# Nanobody design against a hemerythrin-like protein

The target is a hemerythrin-like metal-binding protein from Desulfuromonadales, possibly a single domain of it. The site is a mostly helical surface that mixes charged, aromatic and small polar side chains.

Target sequence: MSLMEWDGTYSIGIKELDDHHQHLFMLINRAFDGYNRGMGDAAVKKLLDELLEYATYHFSAEEMRMGEDAYPGIEEHYRQHKLFVNKVAELMELYKAVGSSILTSTLMFMNTWLTRHILQHDREYARYCLEQPTAPKRPTATA

Starting nanobody: DVQLVESGGGLVQPGGSLRLSCAASESIFSSNSMAWYRQGPGEQRELVAVILRGGETLYADSVKGRFTISRDNAKNMVYLLMSNLRPEDTAVYYCNRLYGDPWGQGTQVTVSS

The predicted pose of the binder on its target:
């Protein structure tokens, strides 16, 4: 059972990042399917931890590319990524007090946030890359 | 309470090597992906290398093939082995958990003839 289906409308045109986005969709769907099949809370929580880990890997790859391309929006991307990661961690800590309903809420938050981030903010970065094909290999240094 | 201590920086010639160390408190290190950042003069801090909890690594293109990040979970240590250093690698190097606060003082690396 899938919460999201990848298709070409999610592509931003950067293969490495598109591959990451497809993998994020797969992890979201795996967690959703596991929840619906009645996996125990510990197993669902583990899937959410894996999803968060991959999201931080993806964000790191993005930020590295943005720095090397001198993307003006990198500070805003970093801020958004930080808020997302910290919010998910906060929600997962609430599991001890709230119980299993927080796991579903966390999954829905991650799905909605990641989808919106990809379609709006990551796509904006990809457009910058097309307009700046000669961006330097290293970070935006004045050296 | 000091939570992050970077060390191992120094002055080296182009083509040289350094090994940076990061001692992190257990609360920062445990259950977190760790990273090295660097900040050159007048520049923003940039992500250089990441190591996930499970040991997977990611590197900025500018350092790929030259730098190696590693972690010792038993000692709460993160390392950055830097080889074939270039003048553009000159920066203050910081370690942290991804998206963490606060920051340590960093360690200065200067690559100069």
């Amino acid at each position: 059972m899938s919460l999201m289906e990848w298709d070409g409308t999610y592509s931003i045109g950067i293969k490495e990042l598109d591959d990451h986005h497809q993998h994020l969709f797969m992890l979201i769907n795996r967690a959703f399917d596991g929840y619906n099949r009645g996996m125990g809370d510990a197993a669902v929580k583990k899937l959410l931890d894996e999803l968060l880990e991959y999201a931080t890997y993806h964000f790191s790859a993005e930020e590295m590319r943005m720095g090397e391309d001198a993307y003006p929006g990198i500070e805003e991307h970093y801020r958004q990524h930080k808020l997302f990661v910290n919010k998910v961690a906060e929600l997962m800590e609430l599991y001890k007090a709230v119980g299993s309903s927080i796991l579903t809420s966390t999954l829905m938050f991650m799905n909605t946030w990641l989808t919106r981030h990809i379609l709006q903010h990551d796509r904006e970065y990809a457009r910058y890359c097309l307009e700046q094909p000669t961006a330097p290999k290293r970070p935006t240094a004045t050296a | 309470d000091v939570q992050l201590v970077e060390s191992g920086g120094g002055l080296v010639q182009p083509g040289g090597s350094l090994r940076l160390s990061c001692a992190a408190s257990e609360s920062i290190f445990s259950s977190n992906s760790m990273a090295w950042y660097r900040q050159g003069p007048g520049e923003q801090r940039e992500l250089v290398a990441v190591i996930l909890r499970g040991g997977e690594t990611l590197y900025a293109d500018s350092v790929k093939g030259r730098f190696t990040i590693s972690r010792d979970n038993a000692k709460n240590m993160v390392y950055l082995l830097m080889s074939n250093l270039r003048p553009e690698d000159t920066a203050v190097y910081y370690c942290n958990r991804l998206y963490g606060d606060p920051w340590g003082q960093g360690t200065q690396v200067t690559v100069s003839s």

All structures and binding outcomes here are computed, not measured. Numbering is sequential along each chain and follows no antibody scheme. Mutations are always in the binder, and each trial is built on and compared with the working design, the best so far.

## CDR2 and CDR3 on the helical face

Trial 1 makes p.Glu56Met in CDR2, where the glutamate has no stable contact with the target. Predicted affinity increases, and the mutation is kept. Met56 rests against target Tyr57, and this nonpolar contact probably outweighs two losses: binder Ser33's hydrogen bond to target Glu53, and binder Tyr99's contact with target Phe59.

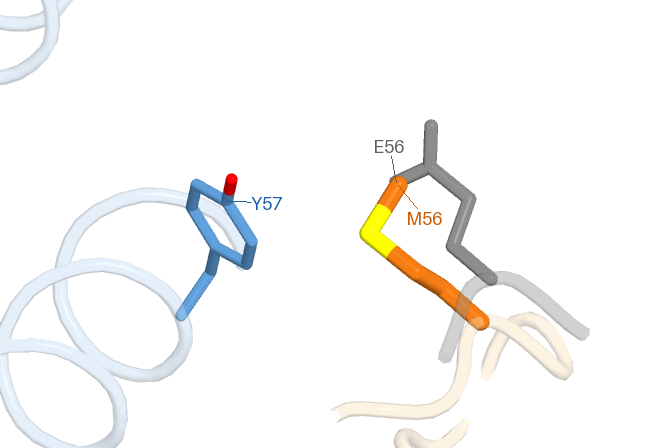
Binder p.Glu56Met beside target Tyr57, with the old side chain gray, the new one orange and the target blue. These views use one predicted model apiece and draw its polar contacts as dashes; only those that persist from model to model count as bonds in the text.

Trial 2 combines p.Leu52Asn + p.Leu98Asn + p.Tyr99Asn. Leu52 lies against target Glu53 and Tyr57, while Leu98 in CDR3 grazes target Thr56 and Ser60. Tyr99 hydrogen-bonds to target Glu63 and nestles among target Tyr78, His81, Lys82 and Val85. The variant ranks far worse and cannot be placed reliably on the target. Three small amides may supply too little nonpolar surface.

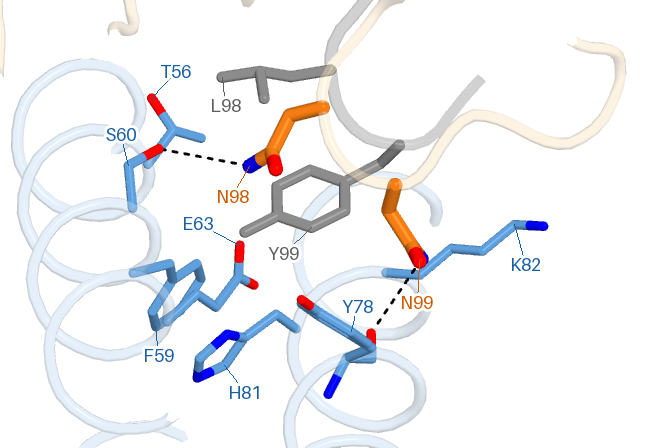
Binder p.Leu98Asn + p.Tyr99Asn with target Thr56, Ser60, Glu63 and Tyr78.

In trial 3, p.Tyr59Gly removes a ring that only brushes target Met64. Predicted affinity is essentially unchanged, and the working design stays. Glycine is equally peripheral, suggesting that this side chain adds little to the interface.

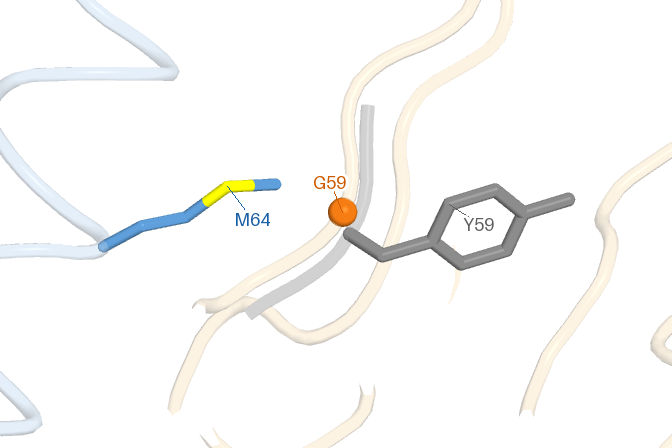
Binder p.Tyr59Gly near target Met64.

Trial 4 alters CDR3 with p.Leu98Phe + p.Tyr99His + p.Gly100Leu. Tyr99 fills the patch around target Tyr78, whereas Leu98 skims target Thr56 and Ser60, and Gly100 skims target Lys82. The set is expected to reduce affinity sharply. No dependable binding geometry emerges, so contacts cannot show which mutation is responsible.

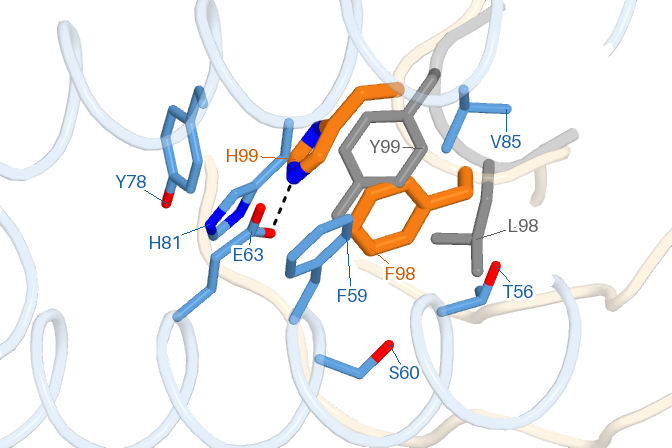
Binder p.Leu98Phe + p.Tyr99His with target Thr56, Glu63, Tyr78 and His81.

Trial 5 pairs p.Leu52Ile + p.Tyr99Leu, changing the leucine on target Glu53 and Tyr57 and the tyrosine bonded to target Glu63. Predicted affinity decreases steeply, and the binder's placement is again uncertain. Every large drop so far involves replacing Tyr99, which implicates it without isolating it.

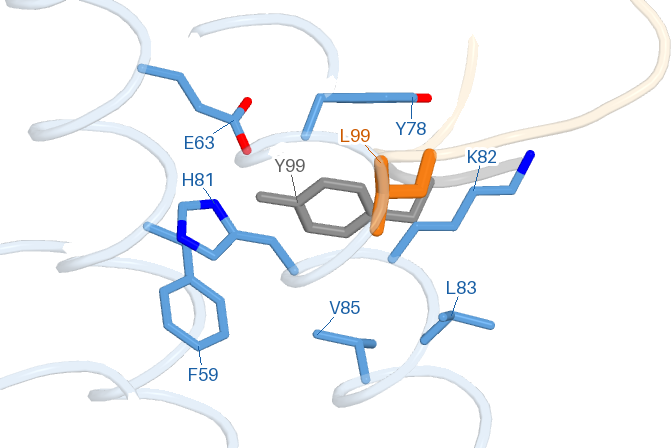
Binder p.Tyr99Leu, overlaid on the working design's pose, with target Glu63, Tyr78, His81 and Val85.

## Around target Glu53 and Glu63

Trial 6, p.Arg53His, replaces a binder arginine that forms a salt bridge with target Glu53. It ranks worse. Histidine holds that glutamate only through a backbone hydrogen bond, and the lost charge pairing probably costs more than binder Tyr99 gains by touching target Phe59 again.

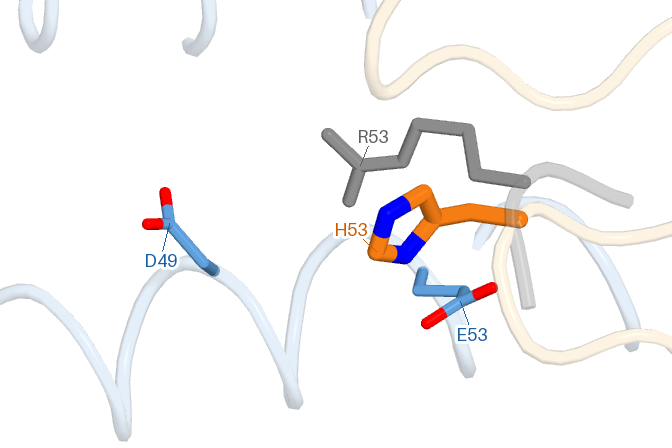
Binder p.Arg53His with target Asp49 and Glu53.

Trial 7 makes p.Tyr59Phe + p.Leu98Arg at two lightly engaged positions, the first near target Met64 and the second near target Thr56 and Ser60. The pair is expected to enhance affinity and is carried forward. Arg98 lies along target Thr56, hydrogen-bonds to target Ser60 and forms a salt bridge with target Glu63, while binder Tyr99 regains target Phe59. The new phenylalanine remains peripheral, so arginine's reach and charge are the likelier explanation, though untested alone.

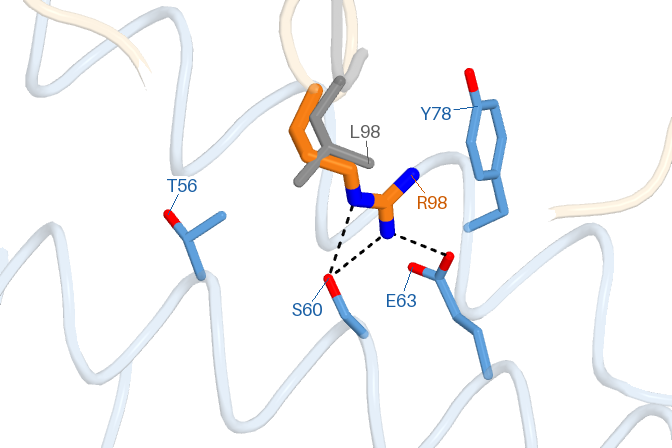
Binder p.Leu98Arg with target Thr56, Ser60, Glu63 and Tyr78.

In trial 8, p.Leu52Arg replaces the leucine resting on target Glu53 and Tyr57. Predicted affinity decreases. Arginine keeps both contacts and adds a salt bridge to target Glu53, so the contacts alone do not explain the result. Stripping water from the charged group may cost more than the bridge returns.

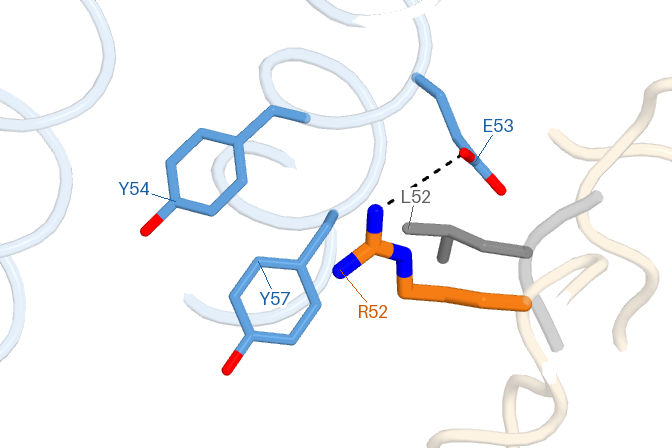
Binder p.Leu52Arg with target Glu53, Tyr54 and Tyr57.

Trial 9 tests p.Leu52Val + p.Gly54Tyr + p.Phe59Tyr. Leu52 covers target Glu53 and Tyr57, Gly54 just reaches target Glu53, and binder Phe59 grazes target Met64. The variant ranks about level and is not adopted. Valine keeps leucine's partners and the new Tyr54 leans on target Glu53, so the effects may be small or may cancel.

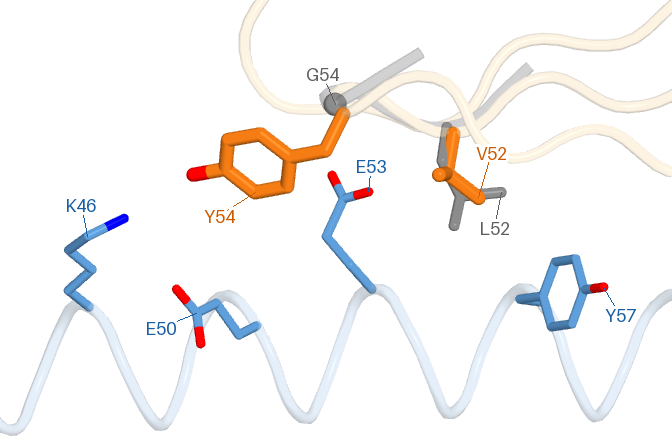
Binder p.Leu52Val + p.Gly54Tyr with target Lys46, Glu50, Glu53 and Tyr57.

Trial 10 introduces p.Ser33Ala + p.Leu52Phe + p.Phe59Tyr. Ser33 in CDR1 lightly touches target Glu53 and Thr56, and the other two residues sit as just described. Predicted affinity increases, and all three mutations enter the working design. Phe52 spans target Glu53, Thr56 and Tyr57. Binder Asn32 now meets target Glu53 and hydrogen-bonds to target Thr56, although binder Tyr99 loses target Phe59. With Ala33 and Tyr59 hardly engaged, the broader ring at position 52 is a plausible but unproven cause.

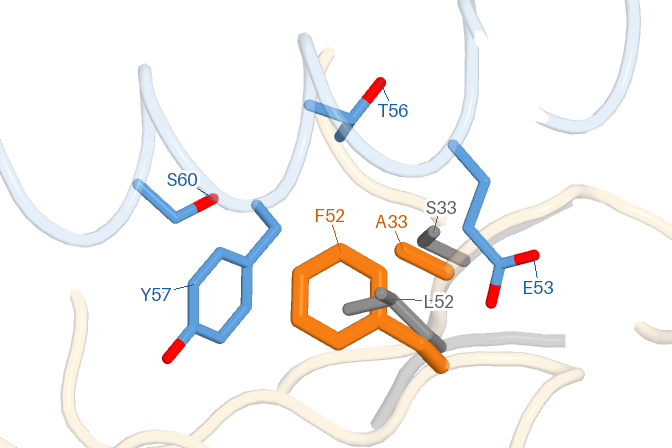
Binder p.Ser33Ala + p.Leu52Phe with target Glu53, Thr56, Tyr57 and Ser60.

## The target's Tyr57 and Tyr78 patches

Trial 11 changes CDR2 with p.Phe52Gln + p.Met56Ile + p.Leu58Tyr. All three original residues contact target Tyr57, and Leu58 also covers target Ser60, Ala61 and Met64. The result ranks far worse. Tyr58 retains those contacts and adds a hydrogen bond to target Glu16, but Ile56 scarcely reaches target Tyr57, and Gln52 leaves it, bonding to the backbone of target Glu53. Binder Asn32 and Gly54 also lose hydrogen bonds. Thinner packing around target Tyr57 probably contributes.

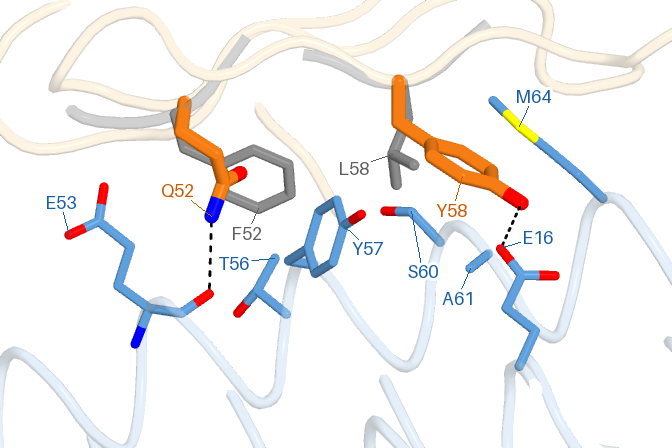
Binder p.Phe52Gln + p.Leu58Tyr with target Glu16, Glu53, Tyr57 and Met64.

Trial 12 makes p.Tyr99Leu alone. The tyrosine occupies the target's Tyr78 patch, bonds to target Glu63 and by now has a backbone hydrogen bond with target Asn86. The mutation is expected to reduce affinity. Leucine still touches target Tyr78, His81, Lys82 and Val85, but both bonds disappear, the binder shifts, and its Asn32 and Arg53 lose hydrogen bonds too. A shorter, branched side chain seems to seat the loop less well.

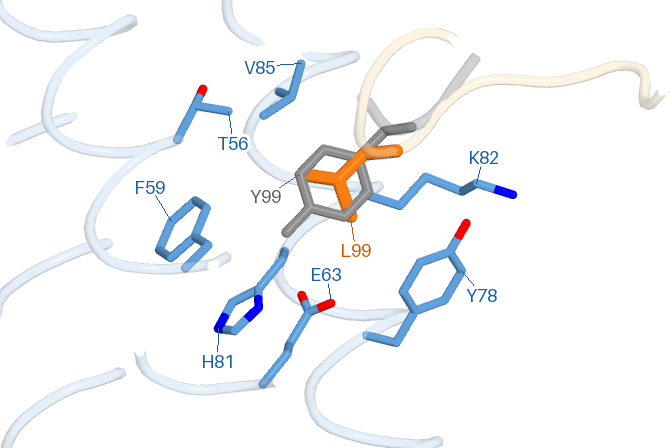
Binder p.Tyr99Leu with target Glu63, Tyr78, His81, Lys82 and Val85.

Trial 13 applies p.Val50Thr + p.Leu58Ile + p.Tyr99Arg. Val50 sits at the fringe of target Ser60 and Met64, Leu58 lies against both, and Tyr99 fills its usual patch. Predicted affinity decreases greatly. The modelled complex is too uncertain to assign contacts, though losing the aromatic ring may be part of the cause.

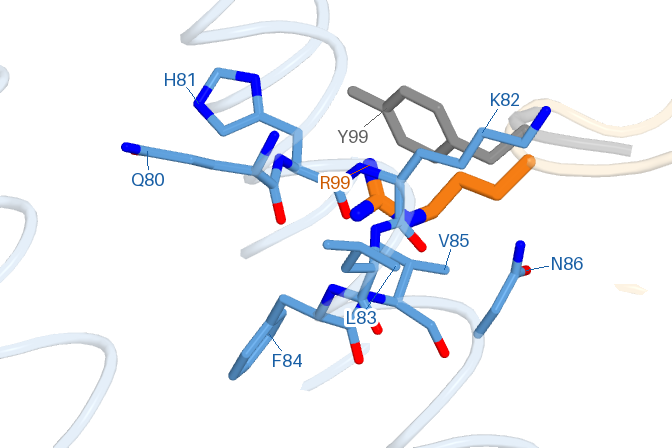
Binder p.Tyr99Arg, overlaid on the working design's pose, with target His81, Lys82, Val85 and Asn86.

In trial 14, p.Tyr99Phe removes the hydroxyl that bonds to target Glu63. Predicted affinity holds roughly steady, and the working design keeps tyrosine. Phenylalanine preserves the packing and adds target Phe59, while losing the same hydrogen bonds as leucine does. That comparison suggests the ring matters more than the hydroxyl.

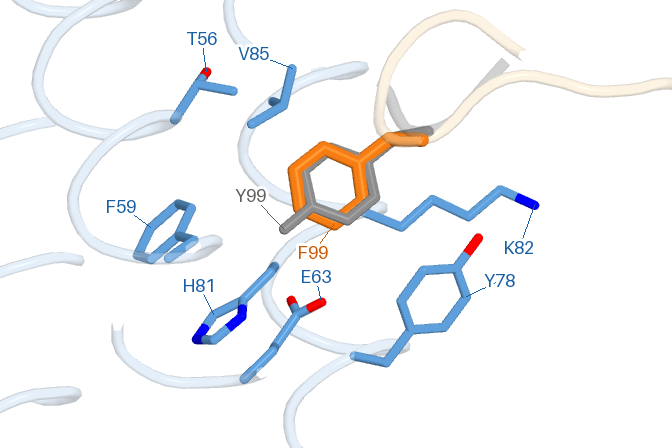
Binder p.Tyr99Phe with target Phe59, Glu63, Tyr78 and His81.

## Around target Ser60

Trial 15 brings together p.Val50Asn + p.Leu58Val + p.Asp101Trp. Val50 grazes target Ser60 and Met64, Leu58 stretches from target Tyr57 to Met64, and Asp101 forms a salt bridge with target Lys82. This design ranks worse. Asn50 hydrogen-bonds to target Ser60 and Val58 keeps leucine's partners, but Trp101 finds no lasting contact. The missing bridge, along with hydrogen bonds lost at binder Asn32 and Gly54, may account for the decline.

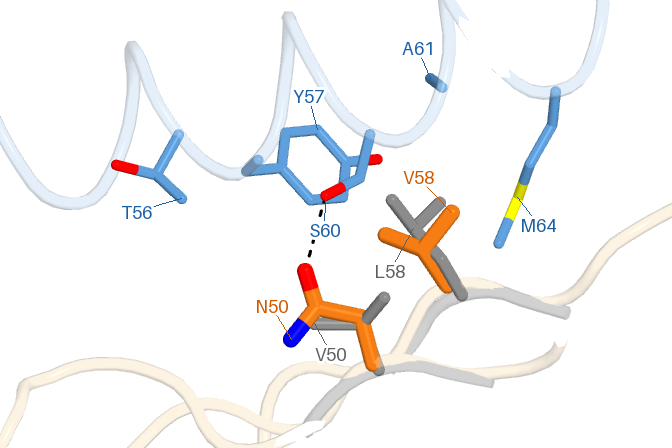
Binder p.Val50Asn + p.Leu58Val with target Tyr57, Ser60, Ala61 and Met64.

Trial 16 is p.Gly54Ala + p.Leu58Asn + p.Arg98Leu. Gly54 has a backbone hydrogen bond with target Glu53, Leu58 covers the same helical stretch, and Arg98 engages target Thr56, Ser60 and Glu63. Together the mutations are expected to reduce affinity. The binder shifts and its Arg53 loses a backbone bond, although Ala54 keeps its own and Asn58 bonds to target Ser60. Leu98 retains only target Thr56. Both the lost salt bridge and the polar residue at position 58 could be responsible.

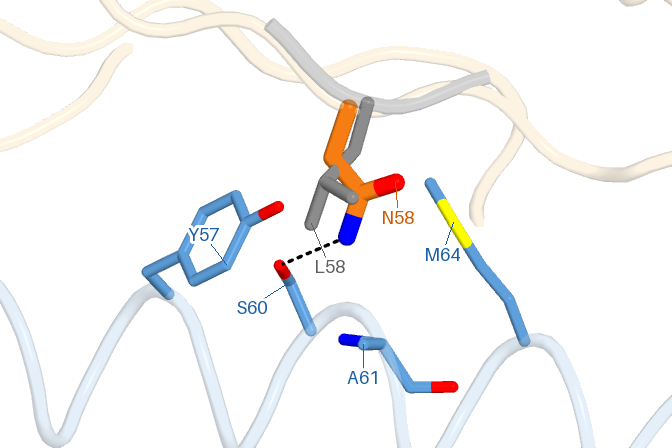
Binder p.Leu58Asn with target Tyr57, Ser60, Ala61 and Met64.

Trial 17, p.Phe52Tyr, adds a hydroxyl to the ring lying across target Glu53, Thr56 and Tyr57. Predicted affinity decreases. Tyrosine keeps that packing and gains hydrogen bonds to target Ser60 and the backbone of target Thr56 and Tyr57, so the contacts do not explain the drop. As with arginine here, burying a polar group may be costly.

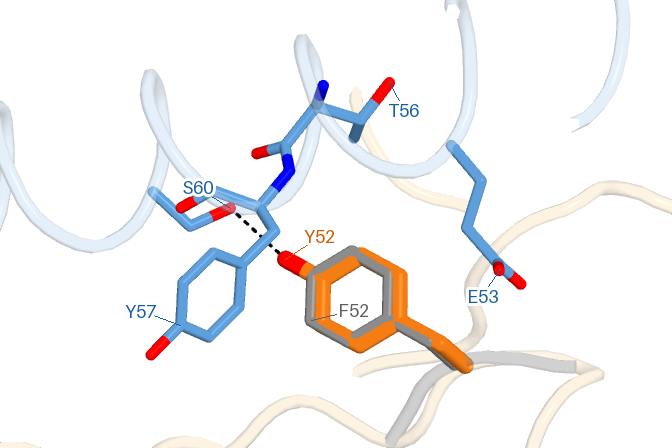
Binder p.Phe52Tyr with target Glu53, Thr56, Tyr57 and Ser60.

## The whole interface

The best design comes from trial 10 and ranks far better than the start, with a confidently predicted interface. It carries p.Ser33Ala + p.Leu52Phe + p.Glu56Met + p.Leu98Arg, position 59 having returned to tyrosine.

Final sequence: DVQLVESGGGLVQPGGSLRLSCAASESIFSSNAMAWYRQGPGEQRELVAVIFRGGMTLYADSVKGRFTISRDNAKNMVYLLMSNLRPEDTAVYYCNRRYGDPWGQGTQVTVSS

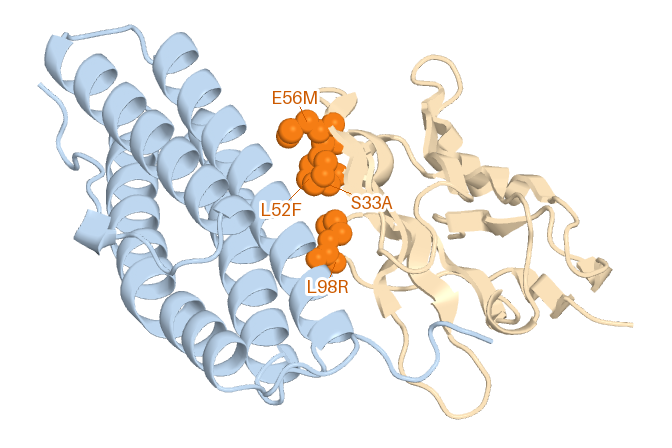
The final complex, with the target pale blue, the binder pale orange and side chains that differ from the start as orange spheres.

In CDR3, the predictions favor tyrosine or phenylalanine at position 99, set among target Tyr78, His81, Lys82 and Val85. Complementary charges flank it, with binder Arg98 facing target Glu63 and binder Asp101 facing target Lys82, although neither is tested in isolation.

In CDR2, they favor nonpolar cover for target Tyr57 and its helix from binder Phe52, Met56 and Leu58, with the most direct evidence for Met56. Arginine is preferred to histidine at binder position 53, while binder position 59 tolerates change.

The predictions argue against removing the six-membered ring at position 99, uncovering target Tyr57, or placing polar or charged groups at position 52, where even an added hydrogen bond or salt bridge comes with lower predicted affinity.